The starting design is a 66-residue minibinder set against phosphoribosylaminoimidazole-succinocarboxamide synthase, a purine biosynthesis enzyme, from Listeria monocytogenes serotype 4a.

Target sequence: MTNELVYEGKAKRLFKTEEAGVLRVAYKDDATALNGVRKESFAGKGELNNQITSLIFSHLAEAGIESHFIRAISETEQLVKEVSIIPLEVVVRNVMAGSLAKRLGKEEGEPIPNAIVEFYFKEDALDDPFINDDHVLYLEIATTNEMDEIRQAARSINKVLQELFTQMNITLIDFKLEFGRDAAGNILLADEISPDTCRLWDKETNQKLDKDVFRRNIGNLTDVYTEVLNRLKQVQN

Starting binder: HLSPALRRFLSDFDPELQAALIELVERLMRRLRRRYRRRGRSPSDAEIEREAIALAEDIVDRTFDD

The predicted pose of the binder on its target:
């Protein structure tokens, strides 16, 4: 499958395929942070991202939550349904950490009994600012009904992922989702779910098992991603 | 020499990450200056720096890619 490049991001490339409405995702070994100020290549990272995301999207599908994911086709590649990405970063928070903890004056590690769902405007020039529903409407990003659907999907995804990560002895602190519209206008989970998009702490030690180890220069990225993949395979057989 | 505000921001990070964060703050300050100029405003360097540091803190603490 050597088709036209449609999009190149920091972590992956998207290519057209011979089948209309189907794209090929090729994961890169690049890790980036701090708006691109930090960038390194880690042999095997693309393979880890592809495998972890493929297993997680498959698990979500088994739980009745559809995504753009079709199937993995190689160590670093998968097929996905083509969607028009809604320029909204949807963040779900289960535990006080990061910018939320600072913004609310709370200590890191406090449980959030009713998960908080936040929207961020996916616009690099503005550093992806936090926005509320009226901002979303003003900017014509999504309708009220679409926002309600996205929140409901995000909460359903959170419930399934919390259960999965708990079986892995991992606390799912928070994560980011992206959604897109298919050709019929239906909203579909897109992008990826991996240690690039989640904050994951070992439940016993609070060891960080996500991209924060690279972002904060406190550990080896591929070692922790490998640990996540191993635990994921163990609980899914 | 680093301003007191920037020094405080950097104090919890190792030297390699401090260098990257200084570069990030400088990039954000340049972007903010351009944005304010387009709006016909000229905030002080200290005001721009404080805003850039706040953005950098948020970027460091994000769950998602920057």
């Amino acid at each position: 499958m050597t088709n036209e490049l449609v999009y190149e991001g920091k972590a992956k490339r998207l290519f057209k395929t011979e089948e209309a409405g189907v794209l090929r995702v090729a994961y890169k070994d690049d890790a980036t942070a701090l708006n691109g100020v930090r960038k390194e290549s880690f042999a095997g990272k693309g393979e880890l991202n592809n495998q972890i995301t493929s297993l997680i999207f498959s698990h979500l599908a088994e739980a009745g939550i559809e995504s753009h994911f079709i199937r993995a086709i190689s160590e670093t590649e998968q097929l996905v349904k083509e969607v028009s990405i809604i320029p909204l970063e949807v963040v779900v928070r289960n535990v006080m950490a990061g910018s939320l903890a600072k913004r609310l004056g709370k200590e890191e590690g406090e449980p959030i009994p009713n998960a908080i769902v936040e929207f961020y405007f996916k616009e690099d020039a503005l550093d992806d600012p936090f926005i509320n529903d009226d901002h979303v409407l003003y900017l014509e990003i999504a309708t009220t009904n679409e926002m309600d659907e996205i929140r409901q999907a995000a909460r359903s995804i959170n419930k399934v992922l919390q259960e999965l990560f708990t079986q892995m002895n991992i606390t799912l602190i928070d994560f980011k989702l992206e959604f897109g519209r298919d050709a019929a206008g239906n909203i579909l989970l897109a992008d990826e779910i991996s240690p690039d998009t989640c904050r994951l702490w070992d439940k016993e030690t609070n060891q960080k098992l996500d991209k924060d180890v690279f972002r904060r220069n406190i550990g080896n990225l591929t070692d922790v991603y490998t640990e996540v993949l191993n635990r994921l395979k163990q609980v899914q057989n | 020499h680093l301003s007191p505000a920037l020094r405080r921001f950097l104090s919890d990070f190792d030297p390699e990450l401090q260098a990257a964060l200084i570069e990030l703050v400088e990039r954000l300050m340049r972007r903010l200056r351009r944005r304010y100029r387009r709006r016909g405003r000229s905030p002080s360097d200290a005001e721009i720096e404080r805003e850039a540091i706040a953005l950098a803190e948020d970027i460091v603490d994000r769950t998602f890619d920057d």

The binder's second helix lies along target residues L34, N35, V37 and R38. Its third helix ends at D61, which pairs with the target's K102 and R216. Its tail, residues 62 to 66, reaches across target strands bearing V91, D174 and K176.

All structures and outcomes here are computed, with each swap's effect inferred from how a structure prediction model rates the interface. Each mutant is built on and compared with the baseline, the best design so far.

What happens when F64G strips the aromatic ring from the binder's tail?

Prediction: The swap is expected to be beneficial, and this mutant becomes the baseline. F64 lies against the target's V91 and Y120, but also the charged E89, D128 and K176. Glycine gives these up and makes a backbone hydrogen bond to target R215, while binder R62 and T63 gain contacts with target R199, V91 and R93. A small, flexible residue may let the tail settle better into this polar site.

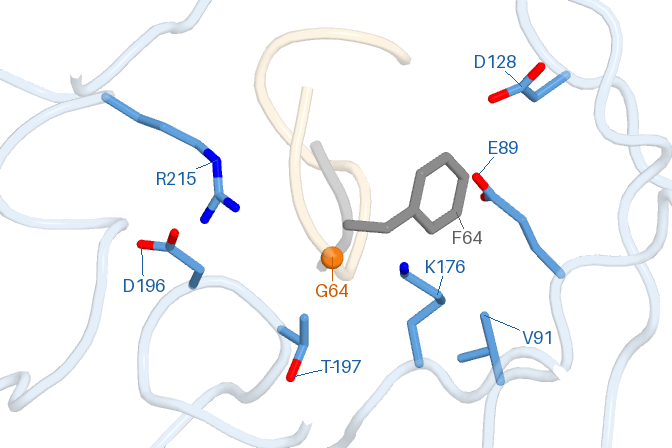
F64G near target E89, V91, K176 and R215, with the old side chain gray, the new residue orange and target residues blue. In every panel, a dashed line is a polar contact in that particular model; only those that persist from model to model count as bonds in the text.

How does the binder take A20Y in helix 2 together with R62T in the tail?

Prediction: The pair is predicted to be very harmful and is dropped. In the baseline, A20 rests against target R38, and R62 hydrogen-bonds to target D127 and R199. The mutant cannot be placed reliably, so its contacts offer no explanation, and neither swap can be singled out.

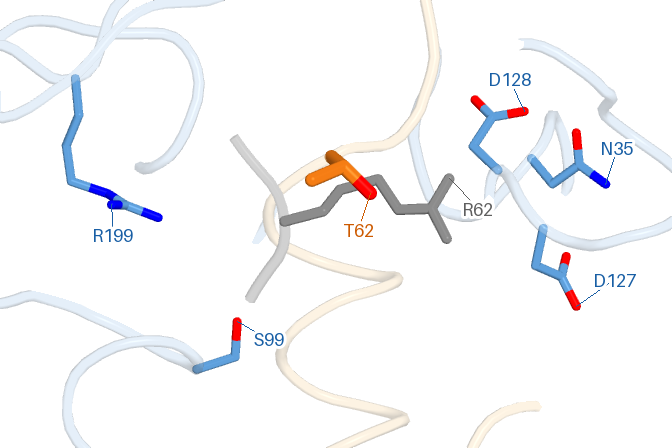
R62T, with target N35, S99, D127 and R199.

What about D14P, in the loop before helix 2, along with T63V in the tail?

Prediction: Together they weaken predicted binding, so the baseline stays. Proline loses the hydrogen bond from D14 to target N217. Valine resembles threonine in shape and still sits against target V91, D174 and F175, but it lacks a hydroxyl, and the hydrogen bonds to R93, D174 and R199 disappear. Either swap could be responsible.

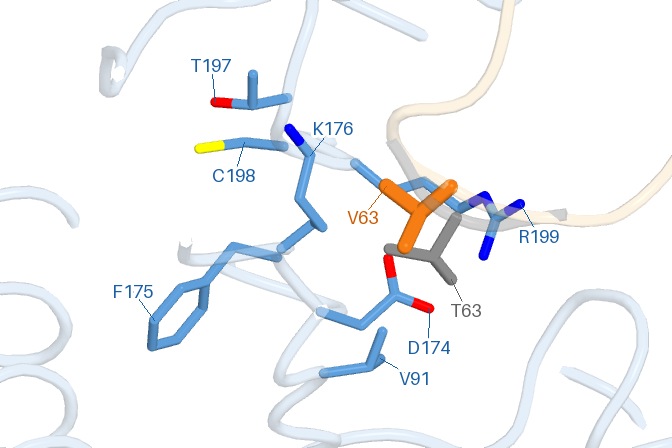
T63V among target V91, D174, F175 and R199.

Does it matter if E23I trades a charge on helix 2 for a hydrophobic branch?

Prediction: The swap is modelled as neutral and is not kept. Glutamate and isoleucine both lean on target V37, which suggests that the carbon stem of glutamate already supplies what this contact needs.

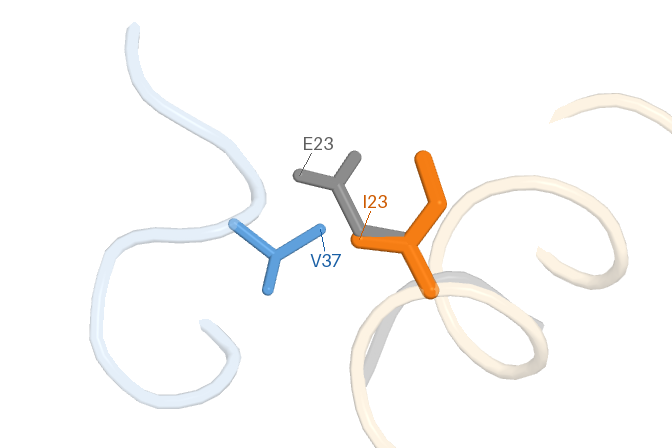
E23I beside target V37.

Suppose D14L removes one negative charge while R62D adds another: what follows?

Prediction: This mutant is predicted to destabilize the complex and is set aside. Leucine only grazes target N217, where D14 makes a hydrogen bond. D62 gains a salt bridge to target R93 and hydrogen bonds to S99, but gives up the links to D127 and R199, and its binder neighbor D61 loses hold of S99. The new bonds may simply displace useful old ones, though the two swaps cannot be separated.

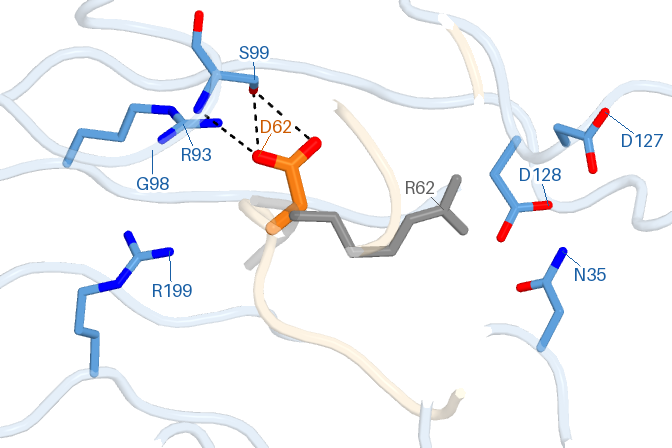
R62D, with target R93, S99, D127 and R199.

What do two new charges on helix 3, L55R and V60D, do?

Prediction: They are computed to be strongly deleterious, and the baseline holds. Both original residues merely brush the target, whereas R55 forms a salt bridge with target D127 and D60 forms one with R216. However, binder D61 loses its bonds to target S99 and K102, and binder D14 loses target N217. The new ion pairs may come at the cost of the surrounding fit, and an aspartate against target L34 may be costly to strip of water.

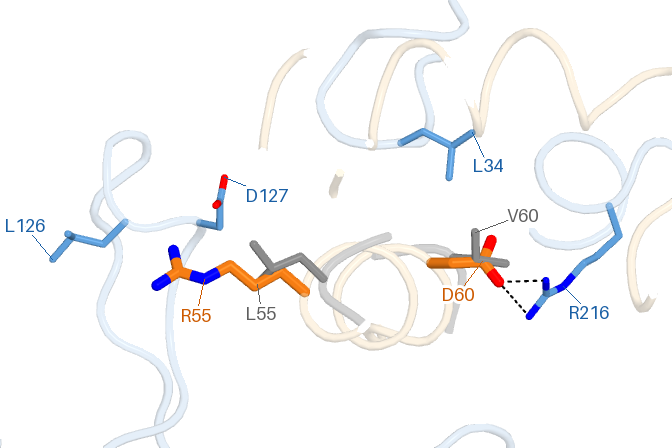
V60D and L55R near target L34, L126, D127 and R216.

How does the tail respond to T63Y on its own?

Prediction: Modelled binding weakens sharply, and the swap is discarded. Threonine nestles against target V91, D174 and F175. Tyrosine keeps a hydroxyl but carries it on a large ring that plausibly does not fit. With no dependable placement for the mutant, that remains a guess.

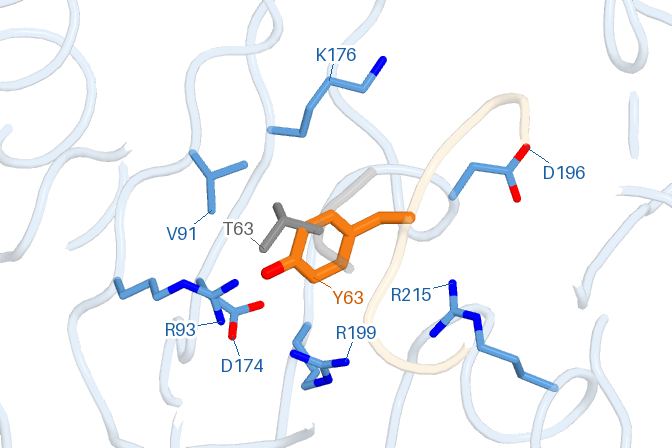
T63Y, with the old binder laid onto the new pose, near target V91, R93, D174 and R199.

What comes of combining E26R in helix 2, R41E in the following loop and T63I?

Prediction: The trio is expected to be harmless, but brings no gain and is not carried forward. Positions 26 and 41 have no lasting contact with the target before or after. Isoleucine exchanges threonine's hydrogen bonds for packing against target D174, F175, K176 and R199, while binder D58 and D65 gain bonds to target S99 and K211. So the hydroxyl at 63 seems dispensable, at least in this combination.

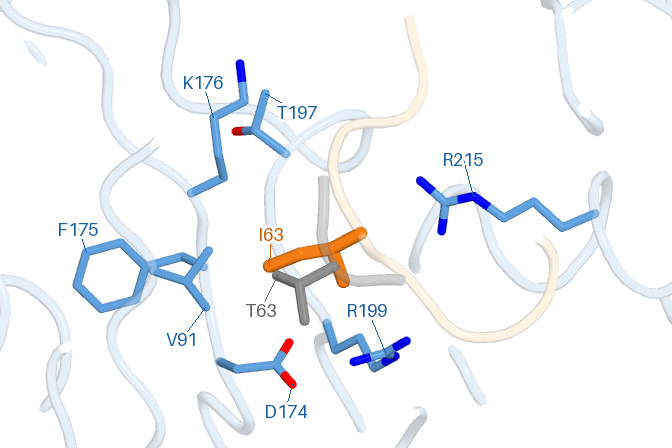
T63I among target D174, F175, K176 and R199.

What is the effect of lengthening a loop side chain by one carbon with D12E?

Prediction: The computed effect is neutral, leaving the baseline as it is. D12 has no steady partner, and glutamate only just reaches target K102, probably too lightly to matter.

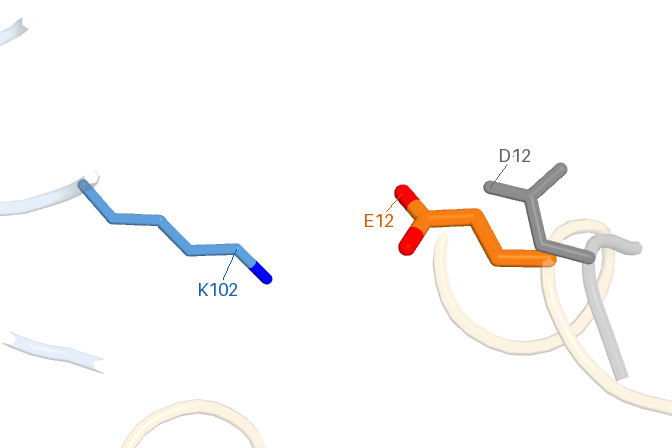
D12E beside target K102.

And the same lengthening at the end of helix 3, D61E, paired with D66Q at the tail's tip?

Prediction: This pair is predicted to be deleterious and is left behind. E61 keeps all the partners of D61. The larger change is at position 66, where glutamine loses salt bridges to target K211 and R215 and hydrogen-bonds to E89 and D128 instead. That points toward the lost charge, although no mutant isolates it.

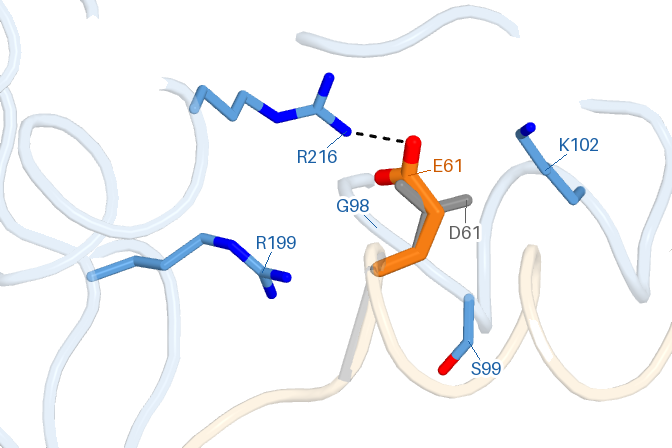
D61E, with target S99, K102, R199 and R216.

Where do two conservative swaps, L17I in helix 2 and D58E in helix 3, lead?

Prediction: They are predicted to stabilize the complex, and both enter the baseline. L17 rests on target R216, while isoleucine also meets R38 and N217. D58 has no regular partner, but the longer glutamate hydrogen-bonds to target S99. Each may refine the fit without changing its chemical character, and the credit cannot be divided.

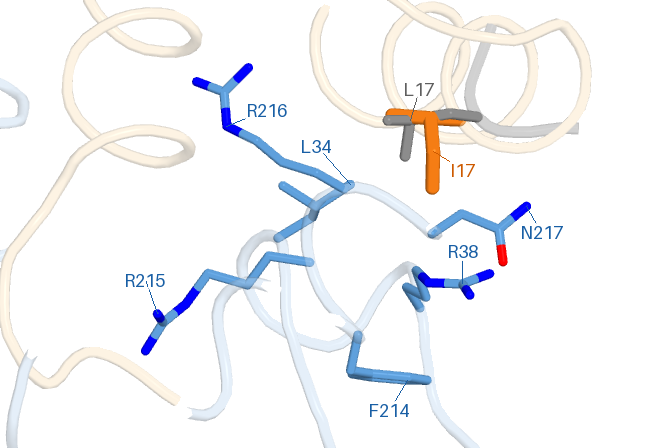
L17I near target L34, R38, R216 and N217.

What if D12E returns, now with E57D and D61N in helix 3?

Prediction: The combination is expected to be slightly helpful, and it becomes the baseline. N61 gives up the salt bridges to target K102 and R216, yet still hydrogen-bonds to R216 and keeps its backbone bonds to S99 and R199. D57 takes over the pairing with K102, which E57 does not make. E12 only skims the target and was neutral alone in an earlier baseline, so the gain more likely comes from helix 3.

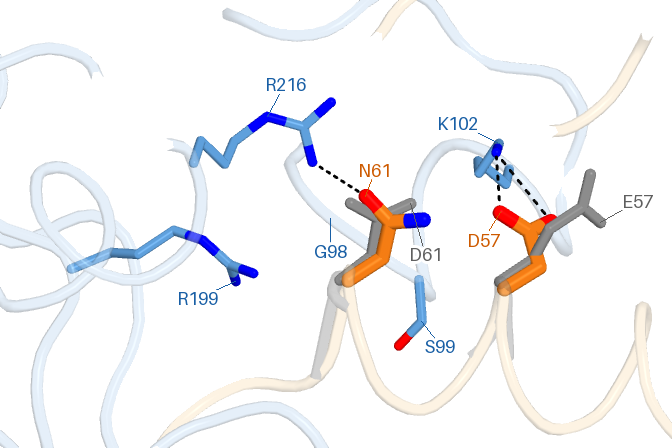
D61N and E57D, with target S99, K102, R199 and R216.

Does shortening a side chain early in helix 2 with E16S change anything?

Prediction: Modelled binding is about the same, so E16 stays. Serine loses the salt bridge to target R38 but keeps a hydrogen bond to N217. Either that bridge adds little, or shifts elsewhere, such as binder D65 pairing with target K211, make up for it.

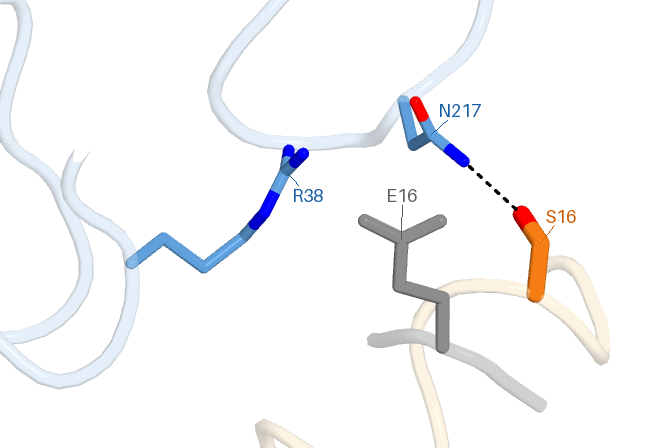
E16S beside target R38 and N217.

How does T63P, which constrains the tail's backbone, play out?

Prediction: The swap is predicted to destabilize the complex severely and is not adopted. Proline still touches target V91, D174 and F175 but loses the hydrogen bonds to R93, D174 and R199. Isoleucine loses those too without an overall penalty, so backbone shape is the likelier cause. In keeping with that, binder N61 and R62 lose backbone bonds to target S99 and R199, although similar losses in the isoleucine mutant mean the contacts alone cannot settle it.

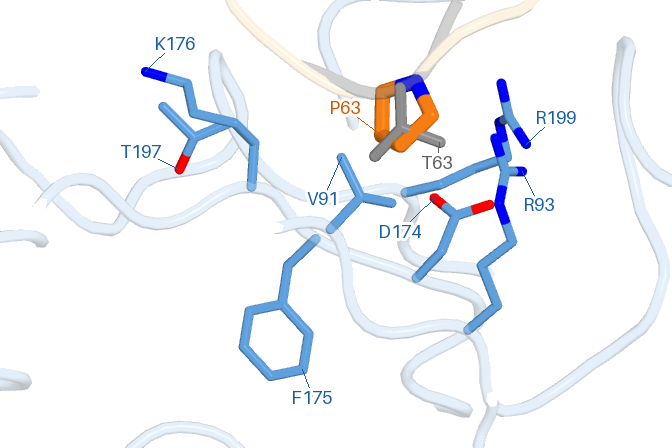
T63P among target V91, R93, D174 and R199.

The best design overall carries D12E, L17I, E57D, D58E, D61N and F64G. Its interface is modelled with confidence, and its predicted binding is far better than that of the start.

Final binder: HLSPALRRFLSEFDPEIQAALIELVERLMRRLRRRYRRRGRSPSDAEIEREAIALADEIVNRTGDD

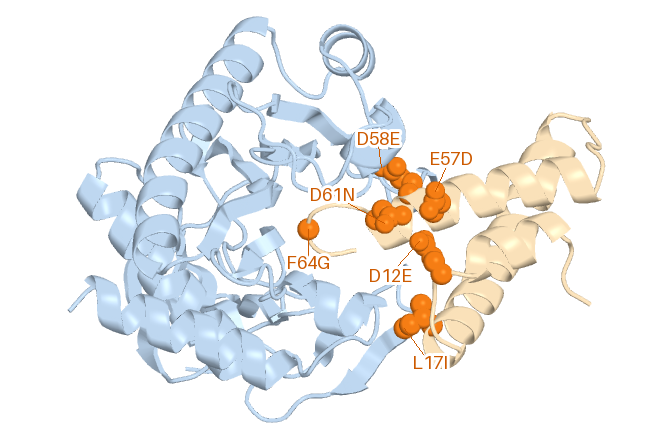
The whole final complex, with the target pale blue, the binder pale orange and side chains that differ from the start as orange spheres.

What, then, does this target want from a binder? The predictions favor hydrophobic side chains at binder positions 21, 24, 59 and 60 around the target's L34 loop, with isoleucine at 17 reaching R38 and R216. They favor polar partners nearby: binder D14 for target N217, binder R31 for target D127, and binder D57, E58 and N61 for target K102, S99 and R216. Several of these were changed only in combination, and others never varied. Binder positions 12, 16 and 23 tolerate the swaps tried.

In the tail, the predictions favor glycine at 64 and a compact, branched residue at 63, with threonine the best supported. Less certainly, they favor keeping arginine at 62 and aspartate at 66. They disfavor tyrosine or proline at 63, the A20Y and R62T pair, and charging positions 55 and 60 together, even though that creates new salt bridges.